A nanobody against a 2'-5' RNA ligase family protein

The target, a 2'-5' RNA ligase family protein from Polyangiaceae: MHPDGYFALVLDPASAETLRRGFCTLPRPIAHHCTVRYGTKNPADLPPPFTANDLGRTFTLAVTGYARRDDGGIEAVVVGLLLDNGRLLEHGFTENAIPHVTVATDGIVEPATANDLLRAGFERIAGPLLLARLEHTWASSSREEPAGA

The starting nanobody: EVQLLESGGGEVQPGGSLRLSCAASGFNVSRNAMSWYRQAPGKQREWVSTITRRGGTWYAESVKGRFTISRDNAKNTLYLQMSSLRAEDTAVYYCAAILWPGDPDDPDAGDGRLYWGQGTLVTVKP

This is the structural model for those sequences.
Amino acid sequence: MHPDGYFALVLDPASAETLRRGFCTLPRPIAHHCTVRYGTKNPADLPPPFTANDLGRTFTLAVTGYARRDDGGIEAVVVGLLLDNGRLLEHGFTENAIPHVTVATDGIVEPATANDLLRAGFERIAGPLLLARLEHTWASSSREEPAGA
Amino acid sequence: EVQLLESGGGEVQPGGSLRLSCAASGFNVSRNAMSWYRQAPGKQREWVSTITRRGGTWYAESVKGRFTISRDNAKNTLYLQMSSLRAEDTAVYYCAAILWPGDPDDPDAGDGRLYWGQGTLVTVKP
Repeated sequence: MHPDGYFALVLDPASAETLRRGFCTLPRPIAHHCTVRYGTKNPADLPPPFTANDLGRTFTLAVTGYARRDDGGIEAVVVGLLLDNGRLLEHGFTENAIPHVTVATDGIVEPATANDLLRAGFERIAGPLLLARLEHTWASSSREEPAGA
Repeated sequence: EVQLLESGGGEVQPGGSLRLSCAASGFNVSRNAMSWYRQAPGKQREWVSTITRRGGTWYAESVKGRFTISRDNAKNTLYLQMSSLRAEDTAVYYCAAILWPGDPDDPDAGDGRLYWGQGTLVTVKP
């Protein structure tokens, strides 16, 4: 992990459980976060619409897609940021072109592989709403989960 | 104008069955992913089930094996067949749709919004 850590939307426990119970078909569940910006501790590097004042705030993500690699190595959900006026931002609120939460792996495939999976295609769904808090995560802060790229 | 109108709620005994309907207008249910949610008094709105454009179905763990989502494209209507109902299934049930903006050249492209119906109450008697 990068020494400066990363910014992520970290799922609340109930949202993580919803993904694990509803969308997990592989043996190593993850369902932890949506990476926003990797390799920085500076809130000025947050992409729009986020600012430093948004750290610690809870946002609503809508599950809008699902993909599983054909060999069963990794599965992920695509997420959009649900705004107060009912609009969904499908992209642009993370550094990844396709914002997502890695749901599970086979325990062998790296979570960062989710970007390649989703770039190859995903099924559009109208799935759960998830609550997630905008946080900065350090390598030494208590979580062992890699930033999903 | 996009509208979703749920119906079919009512009172039922434990172990009973109900079928909920969601009549949609302003878009085609066959071309969009659609879902059911529910909200019990004092609780957060909870996802129940999704049917995708291609007909794939997804269910929350609490309802798997008891509820079936389906649609009738000719009637532009989404359904939720509920069976083996329990007290914890008591809630207002909402139909939802996300209308994807898609390719700018797609005449079926939506506005990128999440839409809700008014809800229909299901009460499972103690």

The site centred on target residues Glu123 to Leu129, a loop running into a strand. The target's Phe23 and Tyr66 formed an aromatic patch on one flank, and its Leu82 to Glu90 segment lined the other.

Every structure and effect here was computed, and none was confirmed by experiment. Numbering is sequential along each chain, with no antibody scheme, and replaced residues are always the nanobody's.

1. Trp58→Leu changed a CDR2 residue that rested on target Phe23 and Tyr66. The modelled interaction got weaker, and the starting design remained the current lead. Leucine kept Phe23 and reached target Ile125 but lost Tyr66, suggesting that a broad ring spans this patch better.

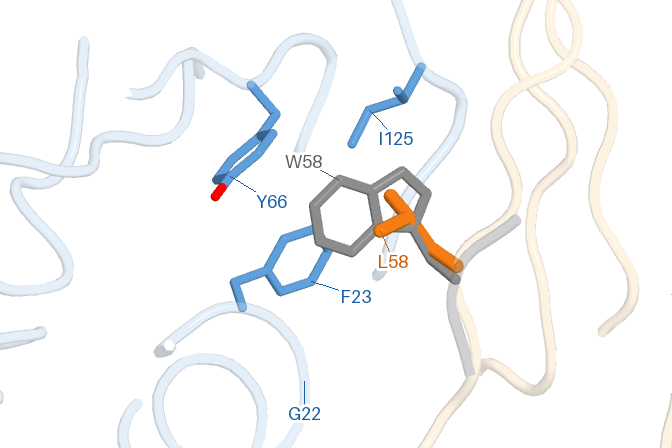
Trp58→Leu, with the old side chain gray, the new one orange, and target residues including Phe23, Tyr66 and Ile125 blue. These views use one predicted model apiece and draw its polar contacts as dashes; a bond that most other predictions lack is treated as absent in the text.

2. Ala33→Leu + Trp58→Leu + Gly112→Asp involved all three CDRs. Ala33 had touched target Ile125 and Ala126, Trp58 the aromatic patch, and Gly112 had shared a backbone hydrogen bond with target Leu88. The variant was predicted to bind far more weakly. It had no reliable placement on the target, and the replacements' separate effects could not be untangled.

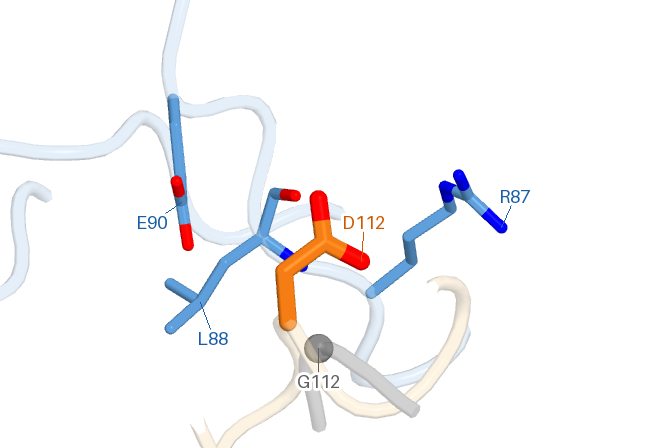
Gly112→Asp beside target Arg87, Leu88 and Glu90.

3. Next came Ala33→Trp + Thr52→Glu + Trp100→Asp. Ala33 lay against the central loop, Thr52 hydrogen-bonded to target Glu123, and Trp100 in CDR3 covered target Thr64, Glu90 and Arg124. The predicted effect was strongly negative, with no dependable complex. Crowding at 33 was a possible cause, as was placing acids near two target glutamates.

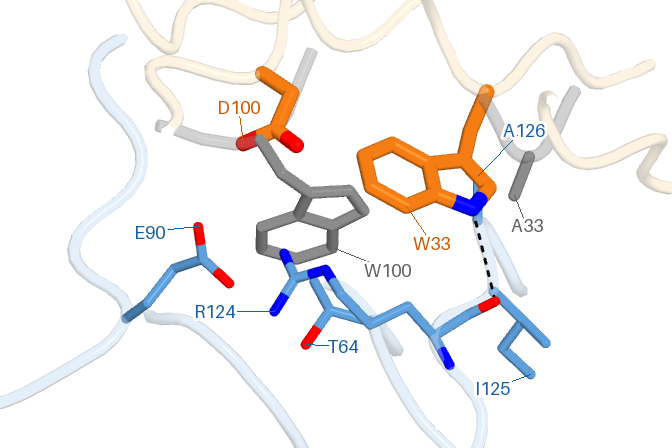
Ala33→Trp and Trp100→Asp with target Thr64, Glu90 and Arg124 to Ala126.

4. Ala33→Pro + Trp100→Thr altered the CDR1 contact with target Ile125 and Ala126 and the ring over target Thr64, Glu90 and Arg124. The modelled interaction got stronger, making this the current lead. Proline added Arg124 to alanine's contacts, while threonine only grazed it. A snug proline fit may explain the gain, though neither replacement was tested alone.

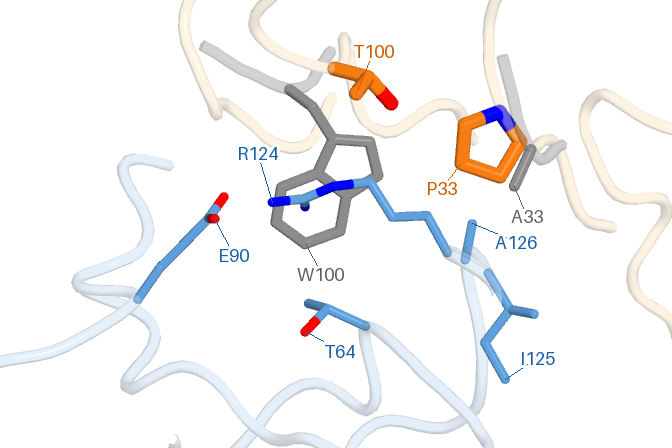
Ala33→Pro and Trp100→Thr with target Thr64, Glu90 and Arg124 to Ala126.

5. Pro33→Leu + Tyr59→Trp replaced the proline lying along target Arg124 to Ala126 and a CDR2 tyrosine that brushed target Gly22. The pair was predicted to weaken binding greatly, and no clear pose emerged. Both variants carrying Leu33 had now lost their placement, hinting that its branched shape fitted poorly.

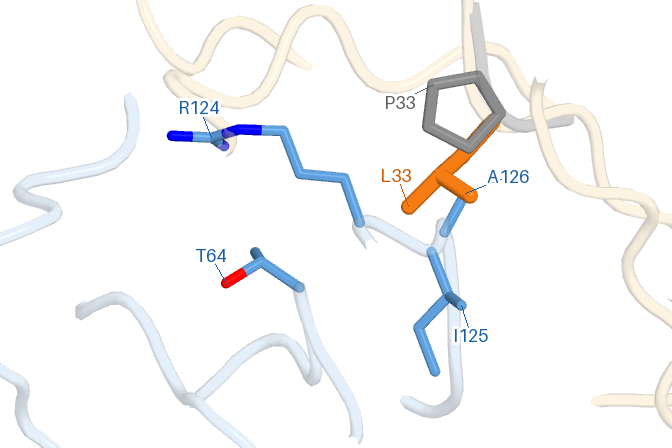
Pro33→Leu, overlaid on the earlier design's pose, near target Thr64 and Arg124 to Ala126.

6. Thr52→Tyr exchanged a CDR2 residue that hydrogen-bonded to target Glu123 and leaned on Ile125. Predicted binding became much weaker, without a trustworthy pose. Tyrosine also has a hydroxyl, but carries it on a long ring that probably could not fit where threonine did.

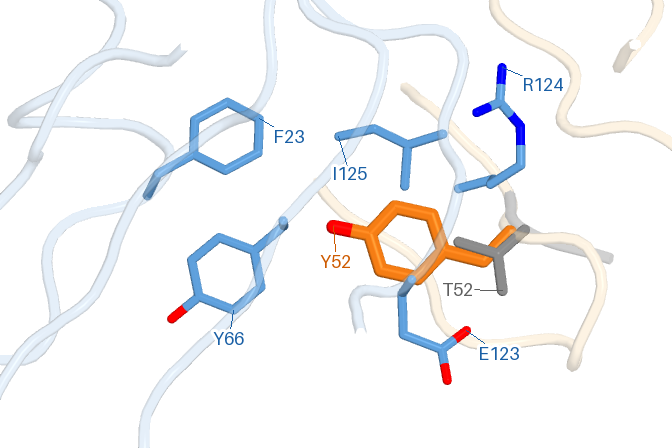
Thr52→Tyr among target Phe23, Tyr66, Glu123 and Ile125.

7. Ser35→Trp enlarged a CDR1 residue that touched target Ala126 and hydrogen-bonded to its backbone. The modelled interaction got far weaker, and the nanobody's position became uncertain. So close to the target's main chain, there was probably no room for tryptophan.

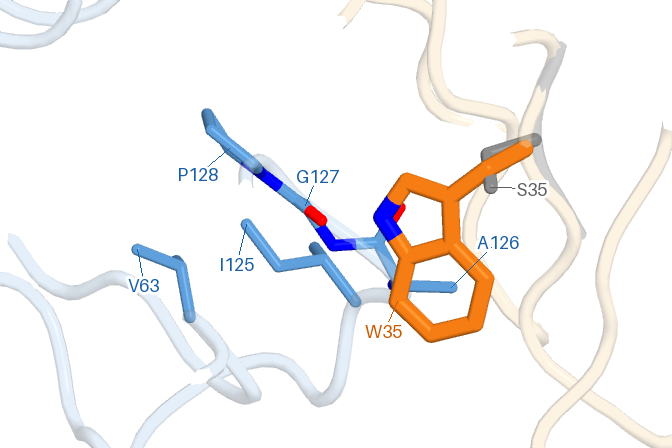
Ser35→Trp, overlaid on the earlier design's pose, near target Val63 and Ile125 to Pro128.

8. Thr50→Trp + Thr100→Asp removed a CDR2 hydroxyl bonded to the backbone of target Ala126, along with a marginal contact at target Arg124. The predicted effect was sharply negative, leaving no credible arrangement. Bulk against Ala126 was again a plausible cause, although the aspartate may have contributed.

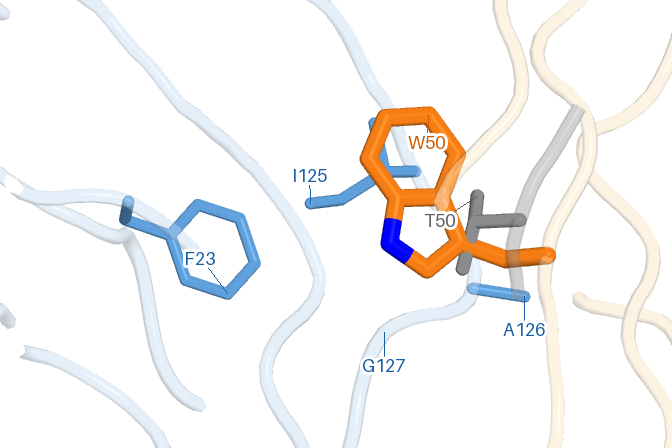
Thr50→Trp beside target Phe23 and Ile125 to Gly127.

9. Ile98→Glu put a charge where CDR3 had nestled against target Leu88 and Ala126. This variant was predicted to bind much more weakly and could not be placed reliably. Burying a carboxylate between nonpolar side chains likely cost it water with no partner in return.

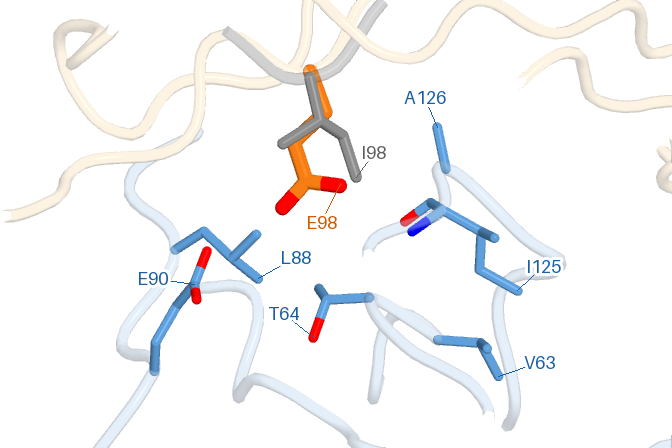
Ile98→Glu among target Val63, Leu88, Glu90 and Ala126.

10. Thr50→Met + Trp58→Val + Leu114→Tyr spanned the site. Thr50 had bonded to target Ala126, Trp58 had covered the aromatic patch, and Leu114 in CDR3 had touched target Leu82 while pairing backbones with Gly86. The modelled interaction got far weaker. No convincing pose remained, and lost hydrogen bonding or altered packing could each have been responsible.

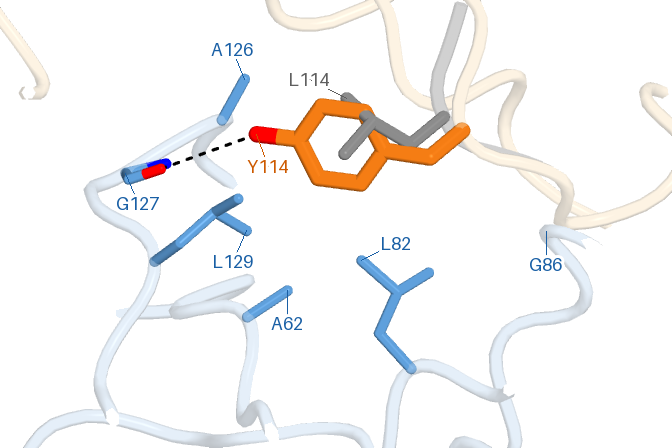
Leu114→Tyr near target Leu82, Gly86 and Leu129.

11. Pro33→Gln + Thr100→Glu + Gly112→Asp changed residues that respectively lay along the central loop, grazed target Arg124 and paired backbones with target Leu88. The predicted effect was negative. Gln33 still fitted, so size alone was not prohibitive there, but it lost Arg124, and Glu100 found no steady partner. Asp112 kept the backbone bond and formed a salt bridge with Arg124, yet sat near target Glu90, where repulsion may have offset that gain.

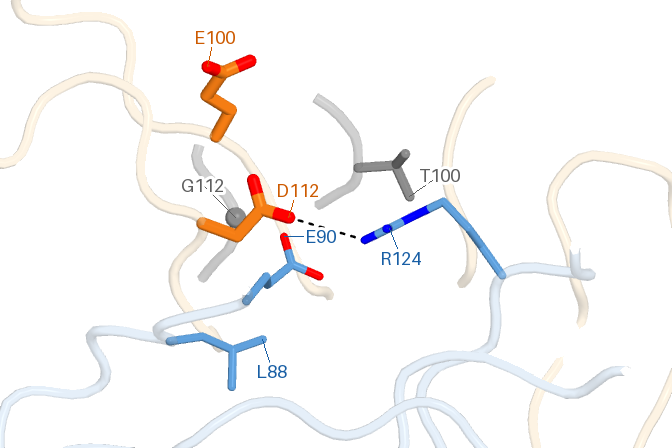
Gly112→Asp and Thr100→Glu with target Leu88, Glu90 and Arg124.

12. Gly56→Ser added a small polar side chain where CDR2 skimmed target Glu123. It was predicted to strengthen binding and joined the current lead. Serine also made only glancing contact, so the contacts did not explain the gain.

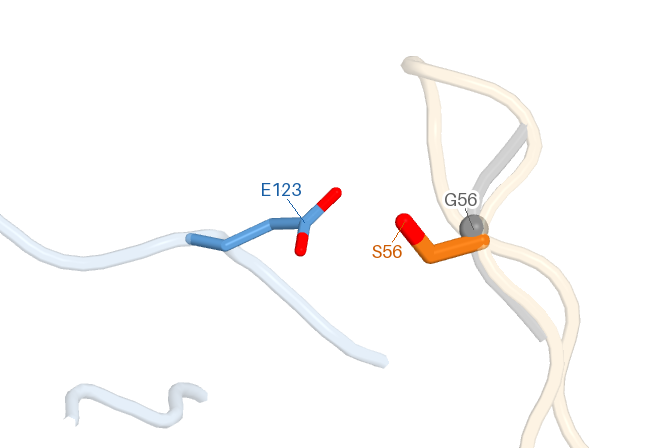
Gly56→Ser beside target Glu123.

13. Trp58→Pro + Arg113→Lys + Leu114→Asn affected both flanks. Trp58 had covered the aromatic patch, Arg113 had bonded to the backbone of target Asn85, and Leu114 had touched target Leu82 and Leu129. The modelled interaction weakened greatly, with no settled pose. Losing two large nonpolar side chains was a likely reason.

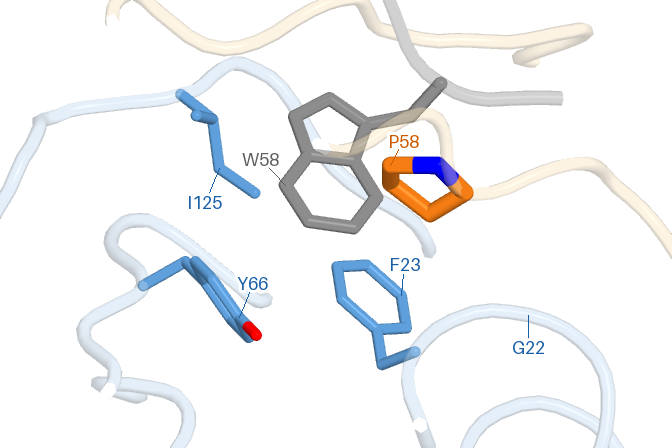
Trp58→Pro facing target Phe23, Tyr66 and Ile125.

14. Arg113→Gln changed only the CDR3 residue that bonded to target Asn85 and rested on Gly86. The variant was predicted to bind more tightly and became the current lead. Glutamine hydrogen-bonded to the backbones of both, probably because its amide suited their exposed peptide groups. Elsewhere, the nanobody's Asp111 gained a salt bridge with target Arg87, and its Thr100 a hydrogen bond to target Glu90.

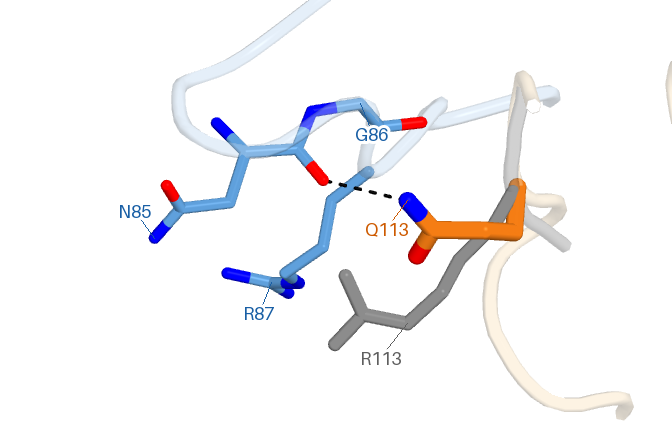
Arg113→Gln with target Asn85, Gly86 and Arg87.

15. Before Arg53→Lys + Ser56→Asp + Thr100→Trp, Arg53 in CDR2 had no lasting contact, Ser56 had come to hydrogen-bond with target Glu123, and Thr100 bonded to target Glu90 and Arg124. The predicted effect was positive, and all three entered the current lead. The restored tryptophan lay against Glu90 and Arg124 and hydrogen-bonded to the former. Its broad surface may have outweighed the like charges of Asp56 and Glu123, but this step isolated no replacement.

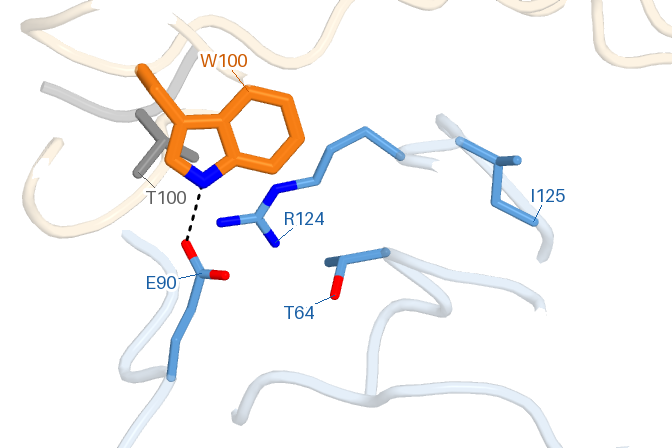
Thr100→Trp with target Thr64, Glu90, Arg124 and Ile125.

16. Arg54→Tyr + Asp56→Asn + Asp111→His exchanged three charged residues. Arg54 and Asp111 had formed salt bridges with target Glu123 and Arg87 respectively, while Asp56 sat near Glu123. Predicted binding was about the same, so the current lead stayed. Tyr54 touched Glu123, Asn56 hydrogen-bonded to it, and His111 bonded to the backbone of target Leu88. New bonds and reduced repulsion perhaps balanced the lost salt bridges.

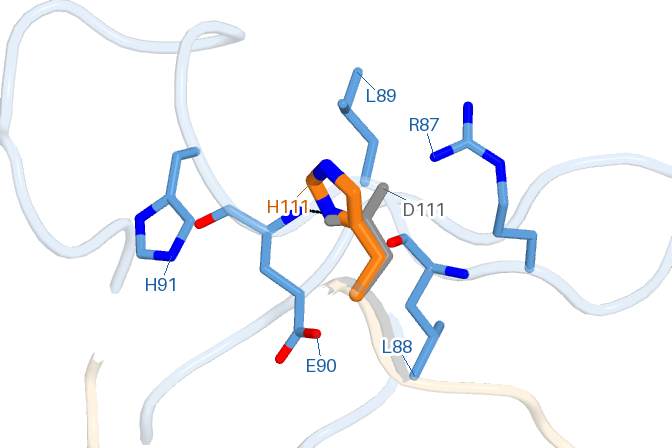
Asp111→His alongside target Arg87 to His91.

The best design overall came from step 15: EVQLLESGGGEVQPGGSLRLSCAASGFNVSRNPMSWYRQAPGKQREWVSTITKRGDTWYAESVKGRFTISRDNAKNTLYLQMSSLRAEDTAVYYCAAILWPGDPDDPDAGDGQLYWGQGTLVTVKP

It differed from the start by Ala33→Pro + Arg53→Lys + Gly56→Asp + Arg113→Gln and was predicted to bind far more tightly, with a confidently modelled interface.

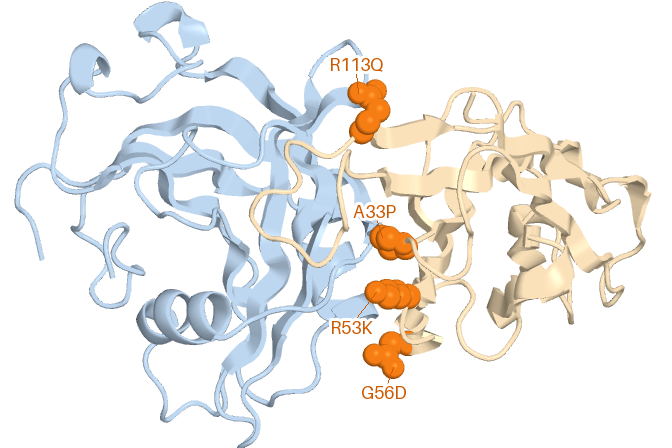
The final complex, with the target pale blue, the nanobody pale orange and side chains that differ from the start as orange spheres.

Against this target, the predictions favored compact nanobody residues along the central loop: proline at 33, Ser35 and Thr50 bonding to the backbone of target Ala126, and Thr52 bonding to target Glu123. Around these, they favored nonpolar cover, with Trp58 on target Phe23 and Tyr66, Ile98 on target Leu88, and probably Leu114 on target Leu82. Glutamine at 113 suited the backbone of target Asn85 and Gly86.

There was more latitude at nanobody positions 54, 56 and 111, and both threonine and tryptophan appeared in leads at 100. The predictions argued against large rings at 35 or 52, shrinking Trp58, and an acid at 98. Leucine or tryptophan at 33, bulk at 50 and acids at 100 or 112 also looked unfavorable, though they were tested only in combinations.